# Fitting a Nanobody to a Bacterial Glyoxalase

A tryptophan, with its broad two-ring side chain, sits in a loop of our target, a glyoxalase from an Oscillospiraceae bacterium. The binder is a nanobody, a single antibody domain with three variable loops called CDR1, CDR2 and CDR3.

Target sequence, possibly one domain of the protein: MKLKSVLIVVKDIEKSRKFYHDLFGIDLVLDNDGNMILTEGLVLQDERIWKNFLGKDIVSKSNSCELYFEEQDIEAFIEKLERMYPNIEYVNRLMTHSWGQRVIRFYDLDGNLIEVGTPV

Starting nanobody: QVQLAESGGGLVQAGGSLRLSCAASGRDLGVNIDGWFRQAPGKERDFVAGIEFGRFKRYYADSVKGRFTITRDNYKNTLYLQMDSLKPEDTAVYYCKGDQLDEELGTQKDVWGQGTLVTVSS

All structures and binding outcomes here come from computation, and none was measured at the bench. Residues are numbered sequentially along each chain, not by an antibody scheme. Each mutant is built on the best design so far, initially the starting nanobody, which the calculation cannot place reliably on the target.

## 1. G50A and G106D

Problem: What happens when two binder glycines gain side chains, through G50A in CDR2 and G106D in CDR3?

Solution: The mutant scores below the starting design and is dropped. Both edits restrict backbone freedom, but neither design has a dependable placement, so contacts cannot explain the loss.

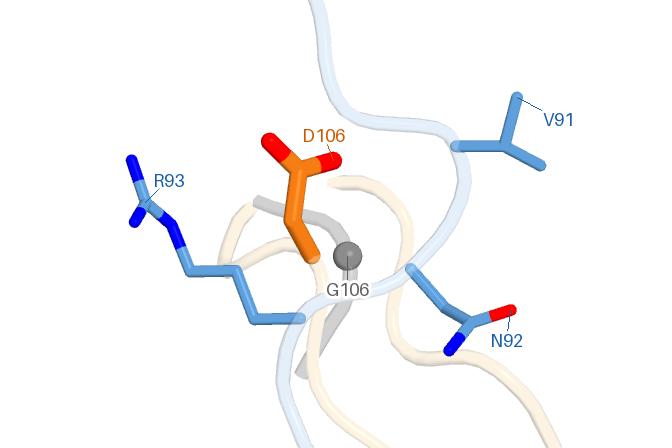
G106D is shown with the old side chain in gray, the new one in orange, and target V91, N92 and R93 in blue. These views use one predicted model apiece and draw its polar contacts as dashes; the description keeps to bonds found in a majority of the models.

## 2. R55G and Y59F

Problem: In CDR2, R55G removes a positive side chain and Y59F removes a hydroxyl. How does the pair fare?

Solution: It scores about level with the starting design, which stays. The binder's position remains uncertain, so this says little about either residue.

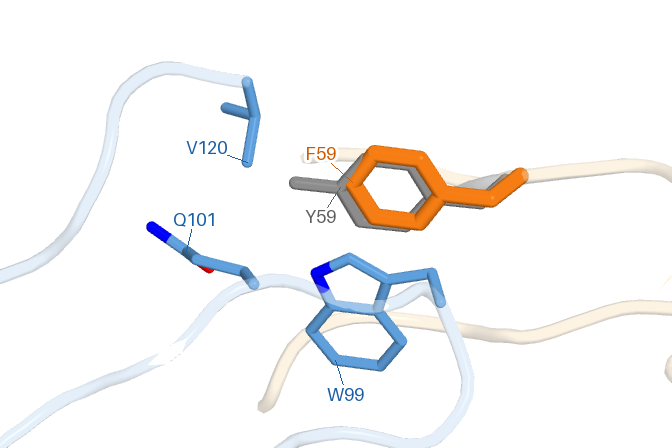
Y59F is shown with target W99, Q101 and V120.

## 3. G50D

Problem: What does a negative charge in CDR2, introduced by G50D, do?

Solution: The calculation disfavors it, and G50 stays. There are still no trustworthy contacts to inspect. Both mutants with a side chain here have lost ground, so space may be tight, although the first also carried another edit.

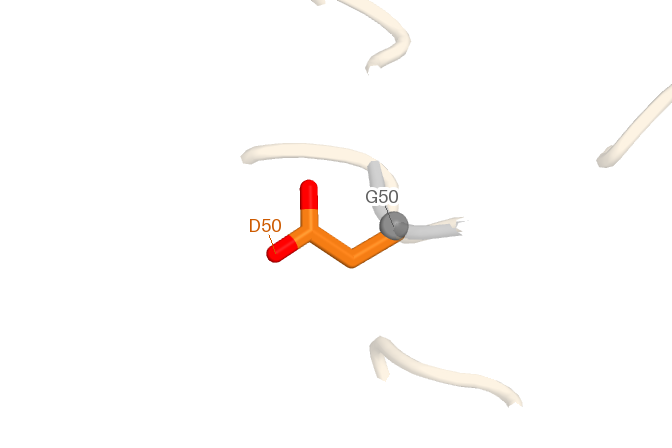
G50D is shown with the old binder laid onto the new pose and no target residue close enough to draw.

## 4. E52D and G106A

Problem: E52D shortens an acidic side chain in CDR2, while G106A adds a methyl group in CDR3. What follows?

Solution: The mutant is predicted to bind better and becomes the best design so far. A defined interface now appears. Binder D52 rests against target W99, while binder A106 touches target Y90 and N92 and forms a backbone-to-backbone hydrogen bond with target R93.

Alanine may steady the loop for that bond, and the shorter acid may fit better beside the tryptophan. Because the edits arrive together, neither can claim the gain alone.

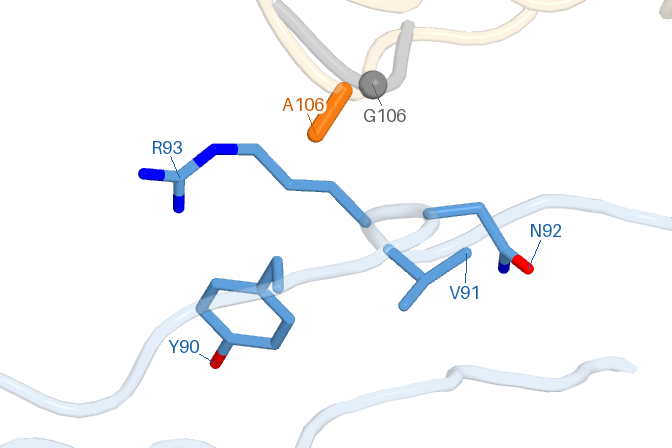
G106A is shown with target Y90, V91, N92 and R93.

## 5. R55K and L105R

Problem: R55K exchanges one positive residue for another in CDR2, and L105R adds a positive charge to CDR3. Does the prediction move?

Solution: It hardly changes, and neither edit is kept. Binder R55 forms salt bridges with target E66 and E115, lies against target Y68, and sits near the like charge of target R105. Lysine retains all of this except the E66 bridge. At binder position 105, leucine and arginine alike only graze target R93.

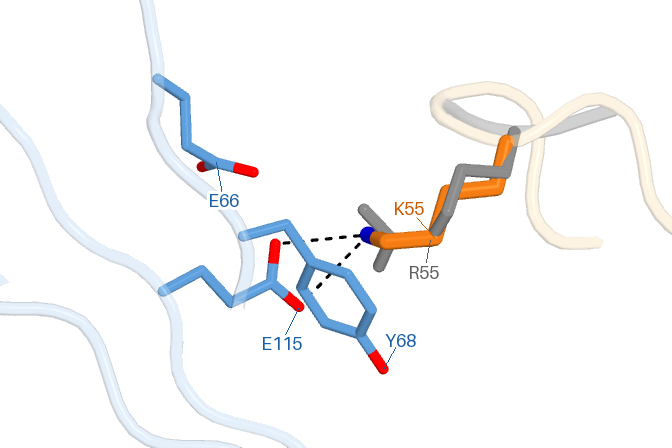
R55K is shown with target E66, Y68 and E115.

## 6. L105N

Problem: What if L105N replaces the hydrophobic CDR3 leucine with a small polar amide?

Solution: The two designs score about the same, so L105 remains. Asparagine, like leucine, makes only glancing contact with target R93, which probably explains why the chemistry here matters so little.

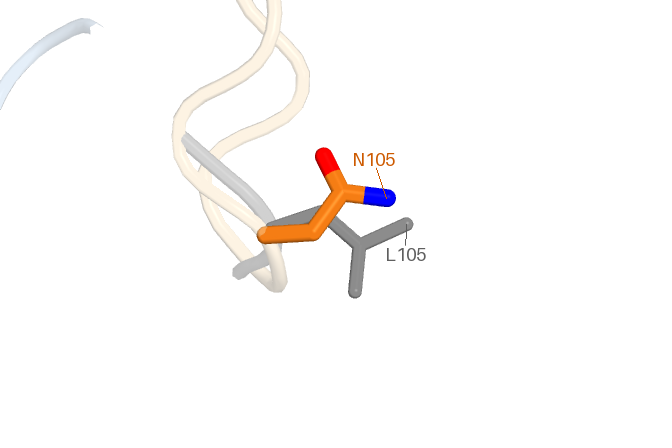
L105N is shown with no target residue near enough to draw.

## 7. Q108Y

Problem: How does CDR3 respond when Q108Y trades a flexible amide for an aromatic ring?

Solution: The calculation favors the edit, and it is carried forward. Binder Q108 touches target M95, whereas Y108 reaches both M95 and N92. Its binder neighbor T107 also gains contact with target R93. Aromatic rings pair well with methionine, and the broader side chain plausibly seats this stretch of loop more snugly.

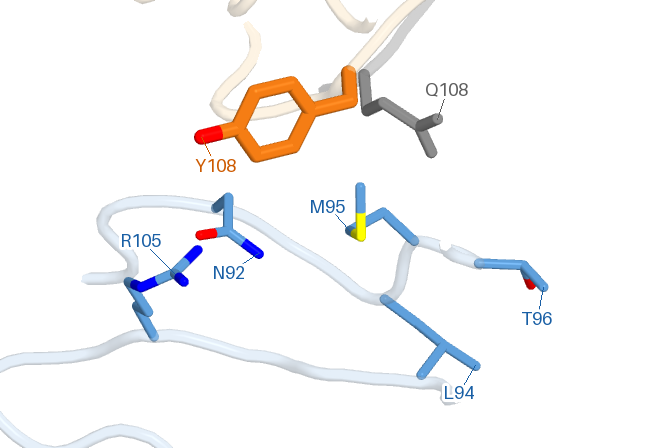
Q108Y is shown with target N92, L94, M95, T96 and R105.

## 8. Y59W

Problem: Y59W enlarges an aromatic side chain in CDR2. What is the effect?

Solution: Predicted binding is essentially unchanged, and Y59 stays. The tyrosine already lies against target W99. Tryptophan keeps that contact and adds target V120, but the extra reach brings no evident benefit.

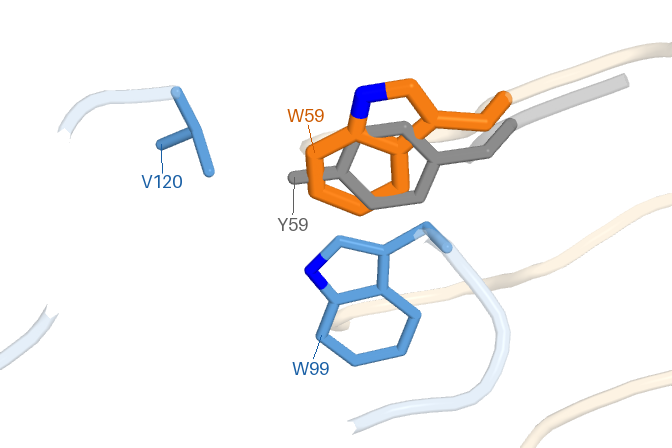
Y59W is shown with target W99 and V120.

## 9. L101I

Problem: Does moving a side-chain branch, with L101I in CDR3, make a difference?

Solution: The mutant roughly ties with the best design so far and is set aside. Either isomer touches target N92. A hydrogen bond also appears between binder K97 and target S98, without a noticeable predicted gain.

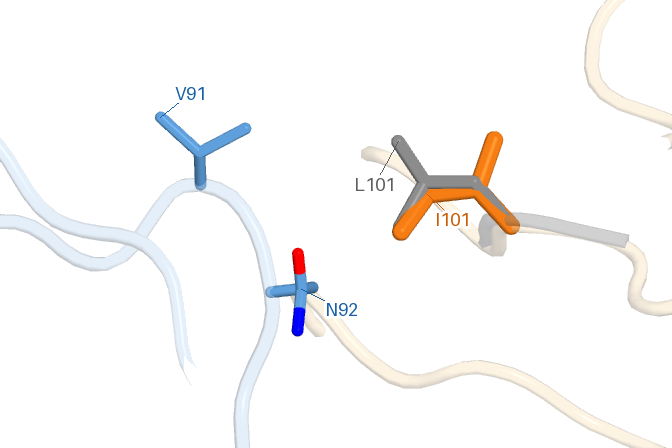
L101I is shown with target V91 and N92.

## 10. D52F and Y108W

Problem: D52F puts a ring into CDR2, and Y108W enlarges one in CDR3. How does the added aromatic surface fare?

Solution: This mutant is predicted to bind far worse, and both edits are discarded. Beforehand, binder D52 meets target W99 and binder Y108 meets target N92 and M95. Afterward, the nanobody has no reliable placement at all. Excess bulk at either position, or loss of the acid, could be responsible.

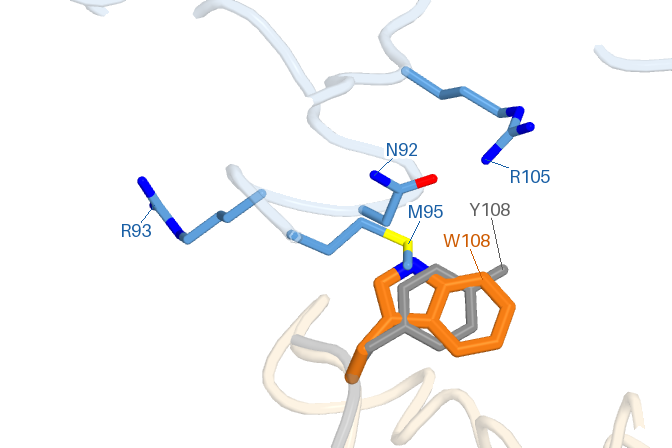
Y108W is shown with target N92, R93, M95 and R105.

## 11. A106E

Problem: What comes of A106E, which replaces a CDR3 methyl group with a long acidic side chain?

Solution: It scores below the best design so far, so A106 is retained. The glutamate keeps the backbone hydrogen bond to target R93, lies along that arginine and forms a salt bridge with it. However, it gives up alanine's contact with target Y90. Binder L101 also loses target N92, and binder T107 loses target R93. The new charge pair apparently fails to repay the disturbed packing.

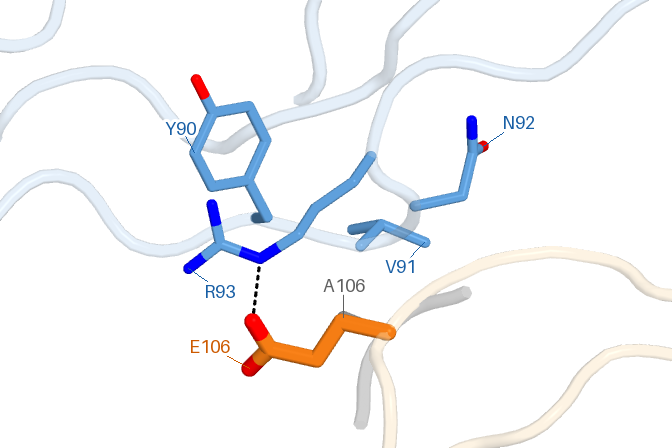
A106E is shown with target Y90, V91, N92 and R93.

## 12. T107E

Problem: T107E places a glutamate one step further along CDR3. What happens there?

Solution: This mutant scores above the best design so far and replaces it. Both threonine and glutamate rest against target R93, so the contacts alone do not explain the gain. General attraction to the positive arginine may help, although no salt bridge is modelled.

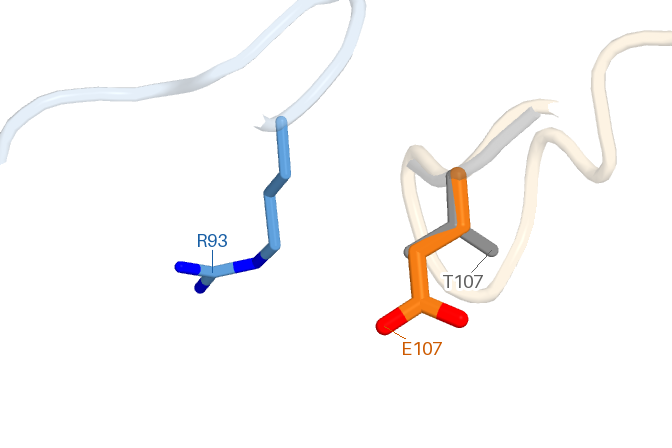
T107E is shown with target R93.

## 13. N32D

Problem: In CDR1, N32D turns an amide into an acid of similar shape. Does it matter?

Solution: The calculation shows no real preference, and the edit is not adopted. Neither side chain holds a lasting contact with the target, which fits the flat result.

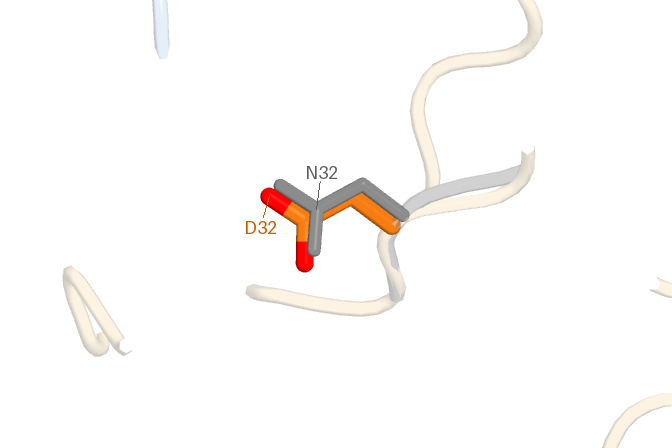
N32D is shown with no target residue within drawing range.

## 14. D52L and Y108Q

Problem: D52L makes a CDR2 position hydrophobic, and Y108Q restores the original CDR3 glutamine. Where does that leave the design?

Solution: It scores far below the best design so far, which keeps D52 and Y108. Binder L52 touches target H97 as well as W99, and binder Q108 still reaches target N92 and M95, but binder E107 loses its contact with target R93.

Undoing the favorable Q108Y probably accounts for part of the drop. Both mutants that put a hydrophobic residue at position 52 fare very poorly, but both also alter position 108, so the blame cannot be divided.

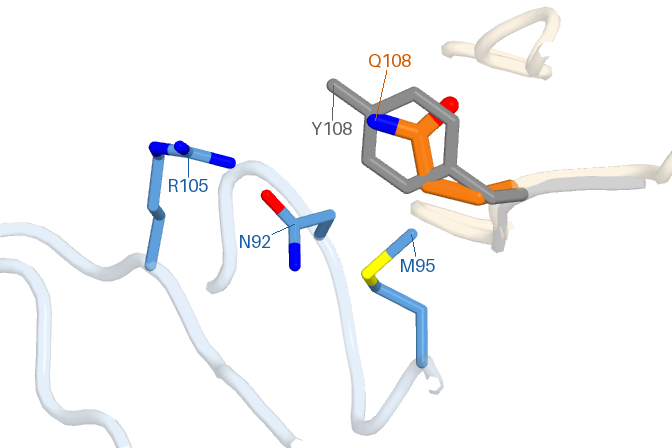
Y108Q is shown with target N92, M95 and R105.

## 15. N32D and D99N

Problem: N32D adds a negative charge to CDR1 while D99N removes one from CDR3. What does relocating the charge do?

Solution: Predicted binding improves, and both edits are kept. Binder N99 touches target M95 just as D99 does, and binder D32 now brushes target H97. Nearby, binder D34 gains hydrogen bonds to target H97 and the backbone of target S98. Binder R55 also comes close to the like-charged target R105.

Since N32D alone makes little difference to the same design, the gain likely requires D99N, either by itself or together with D32. Removing that charge may help binder D34 settle into its hydrogen bonds.

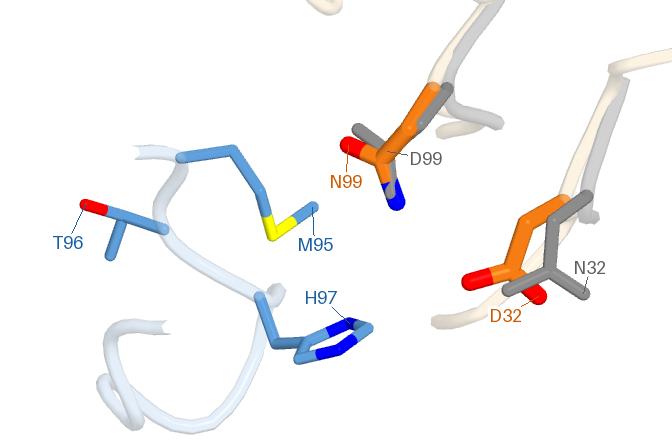
D99N and N32D are shown with target M95, T96 and H97.

## 16. F53A and Q100E

Problem: What results when F53A strips a ring from CDR2 and Q100E adds an acid to CDR3?

Solution: The prediction stays about where it is, and neither edit is carried forward. Neither position engages the target consistently, before or after, which probably explains the tolerance.

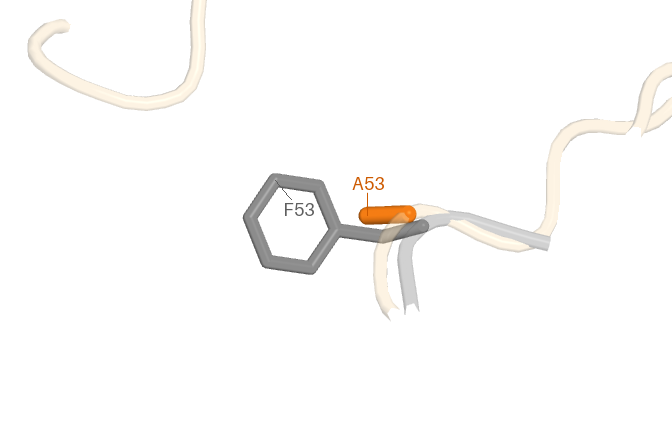
F53A is shown with no target residue close enough to include.

## What this target wants from a binder

The best design overall is mutant 15, which carries N32D, E52D, D99N, G106A, T107E and Q108Y. It is predicted to bind far better than the starting nanobody, with a confidently modelled interface.

Final nanobody: QVQLAESGGGLVQAGGSLRLSCAASGRDLGVDIDGWFRQAPGKERDFVAGIDFGRFKRYYADSVKGRFTITRDNYKNTLYLQMDSLKPEDTAVYYCKGNQLDEELAEYKDVWGQGTLVTVSS

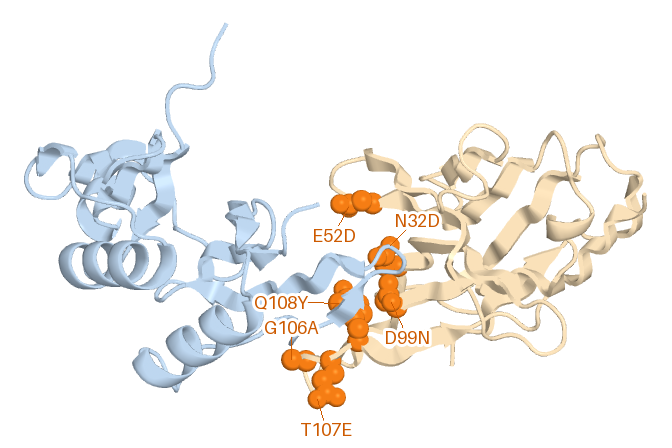
The whole final complex is shown with the target in pale blue, the binder in pale orange, and side chains that differ from the start as orange spheres.

The predictions favor a binder that surrounds target W99, here with binder D34, F47, D52 and Y59. The binder's framework rings F37 and F47 lie against target S98, while its D34 hydrogen-bonds to target H97 and S98. These three binder residues are never edited, so their roles rest on the modelled structure alone. Aspartate is the best-supported choice at binder position 52, and tyrosine or tryptophan serves at 59. Binder R55 supplies a positive charge for target E66 and E115, and lysine appears tolerable.

Along target Y90 to M95, the predictions favor a closely fitted CDR3. That means a small alanine at binder position 106, its backbone bonded to target R93, followed by glutamate at 107 and tyrosine at 108. Leucine or isoleucine suits binder position 101, and a neutral amide is favored at 99, at least alongside D32. Binder positions 53, 100 and 105 accept the changes tried.

The calculation disfavors glutamate at binder position 106, despite its salt bridge. It also disfavors both early mutants that replace G50 and, most strongly, those that combine a hydrophobic residue at 52 with the loss of Y108.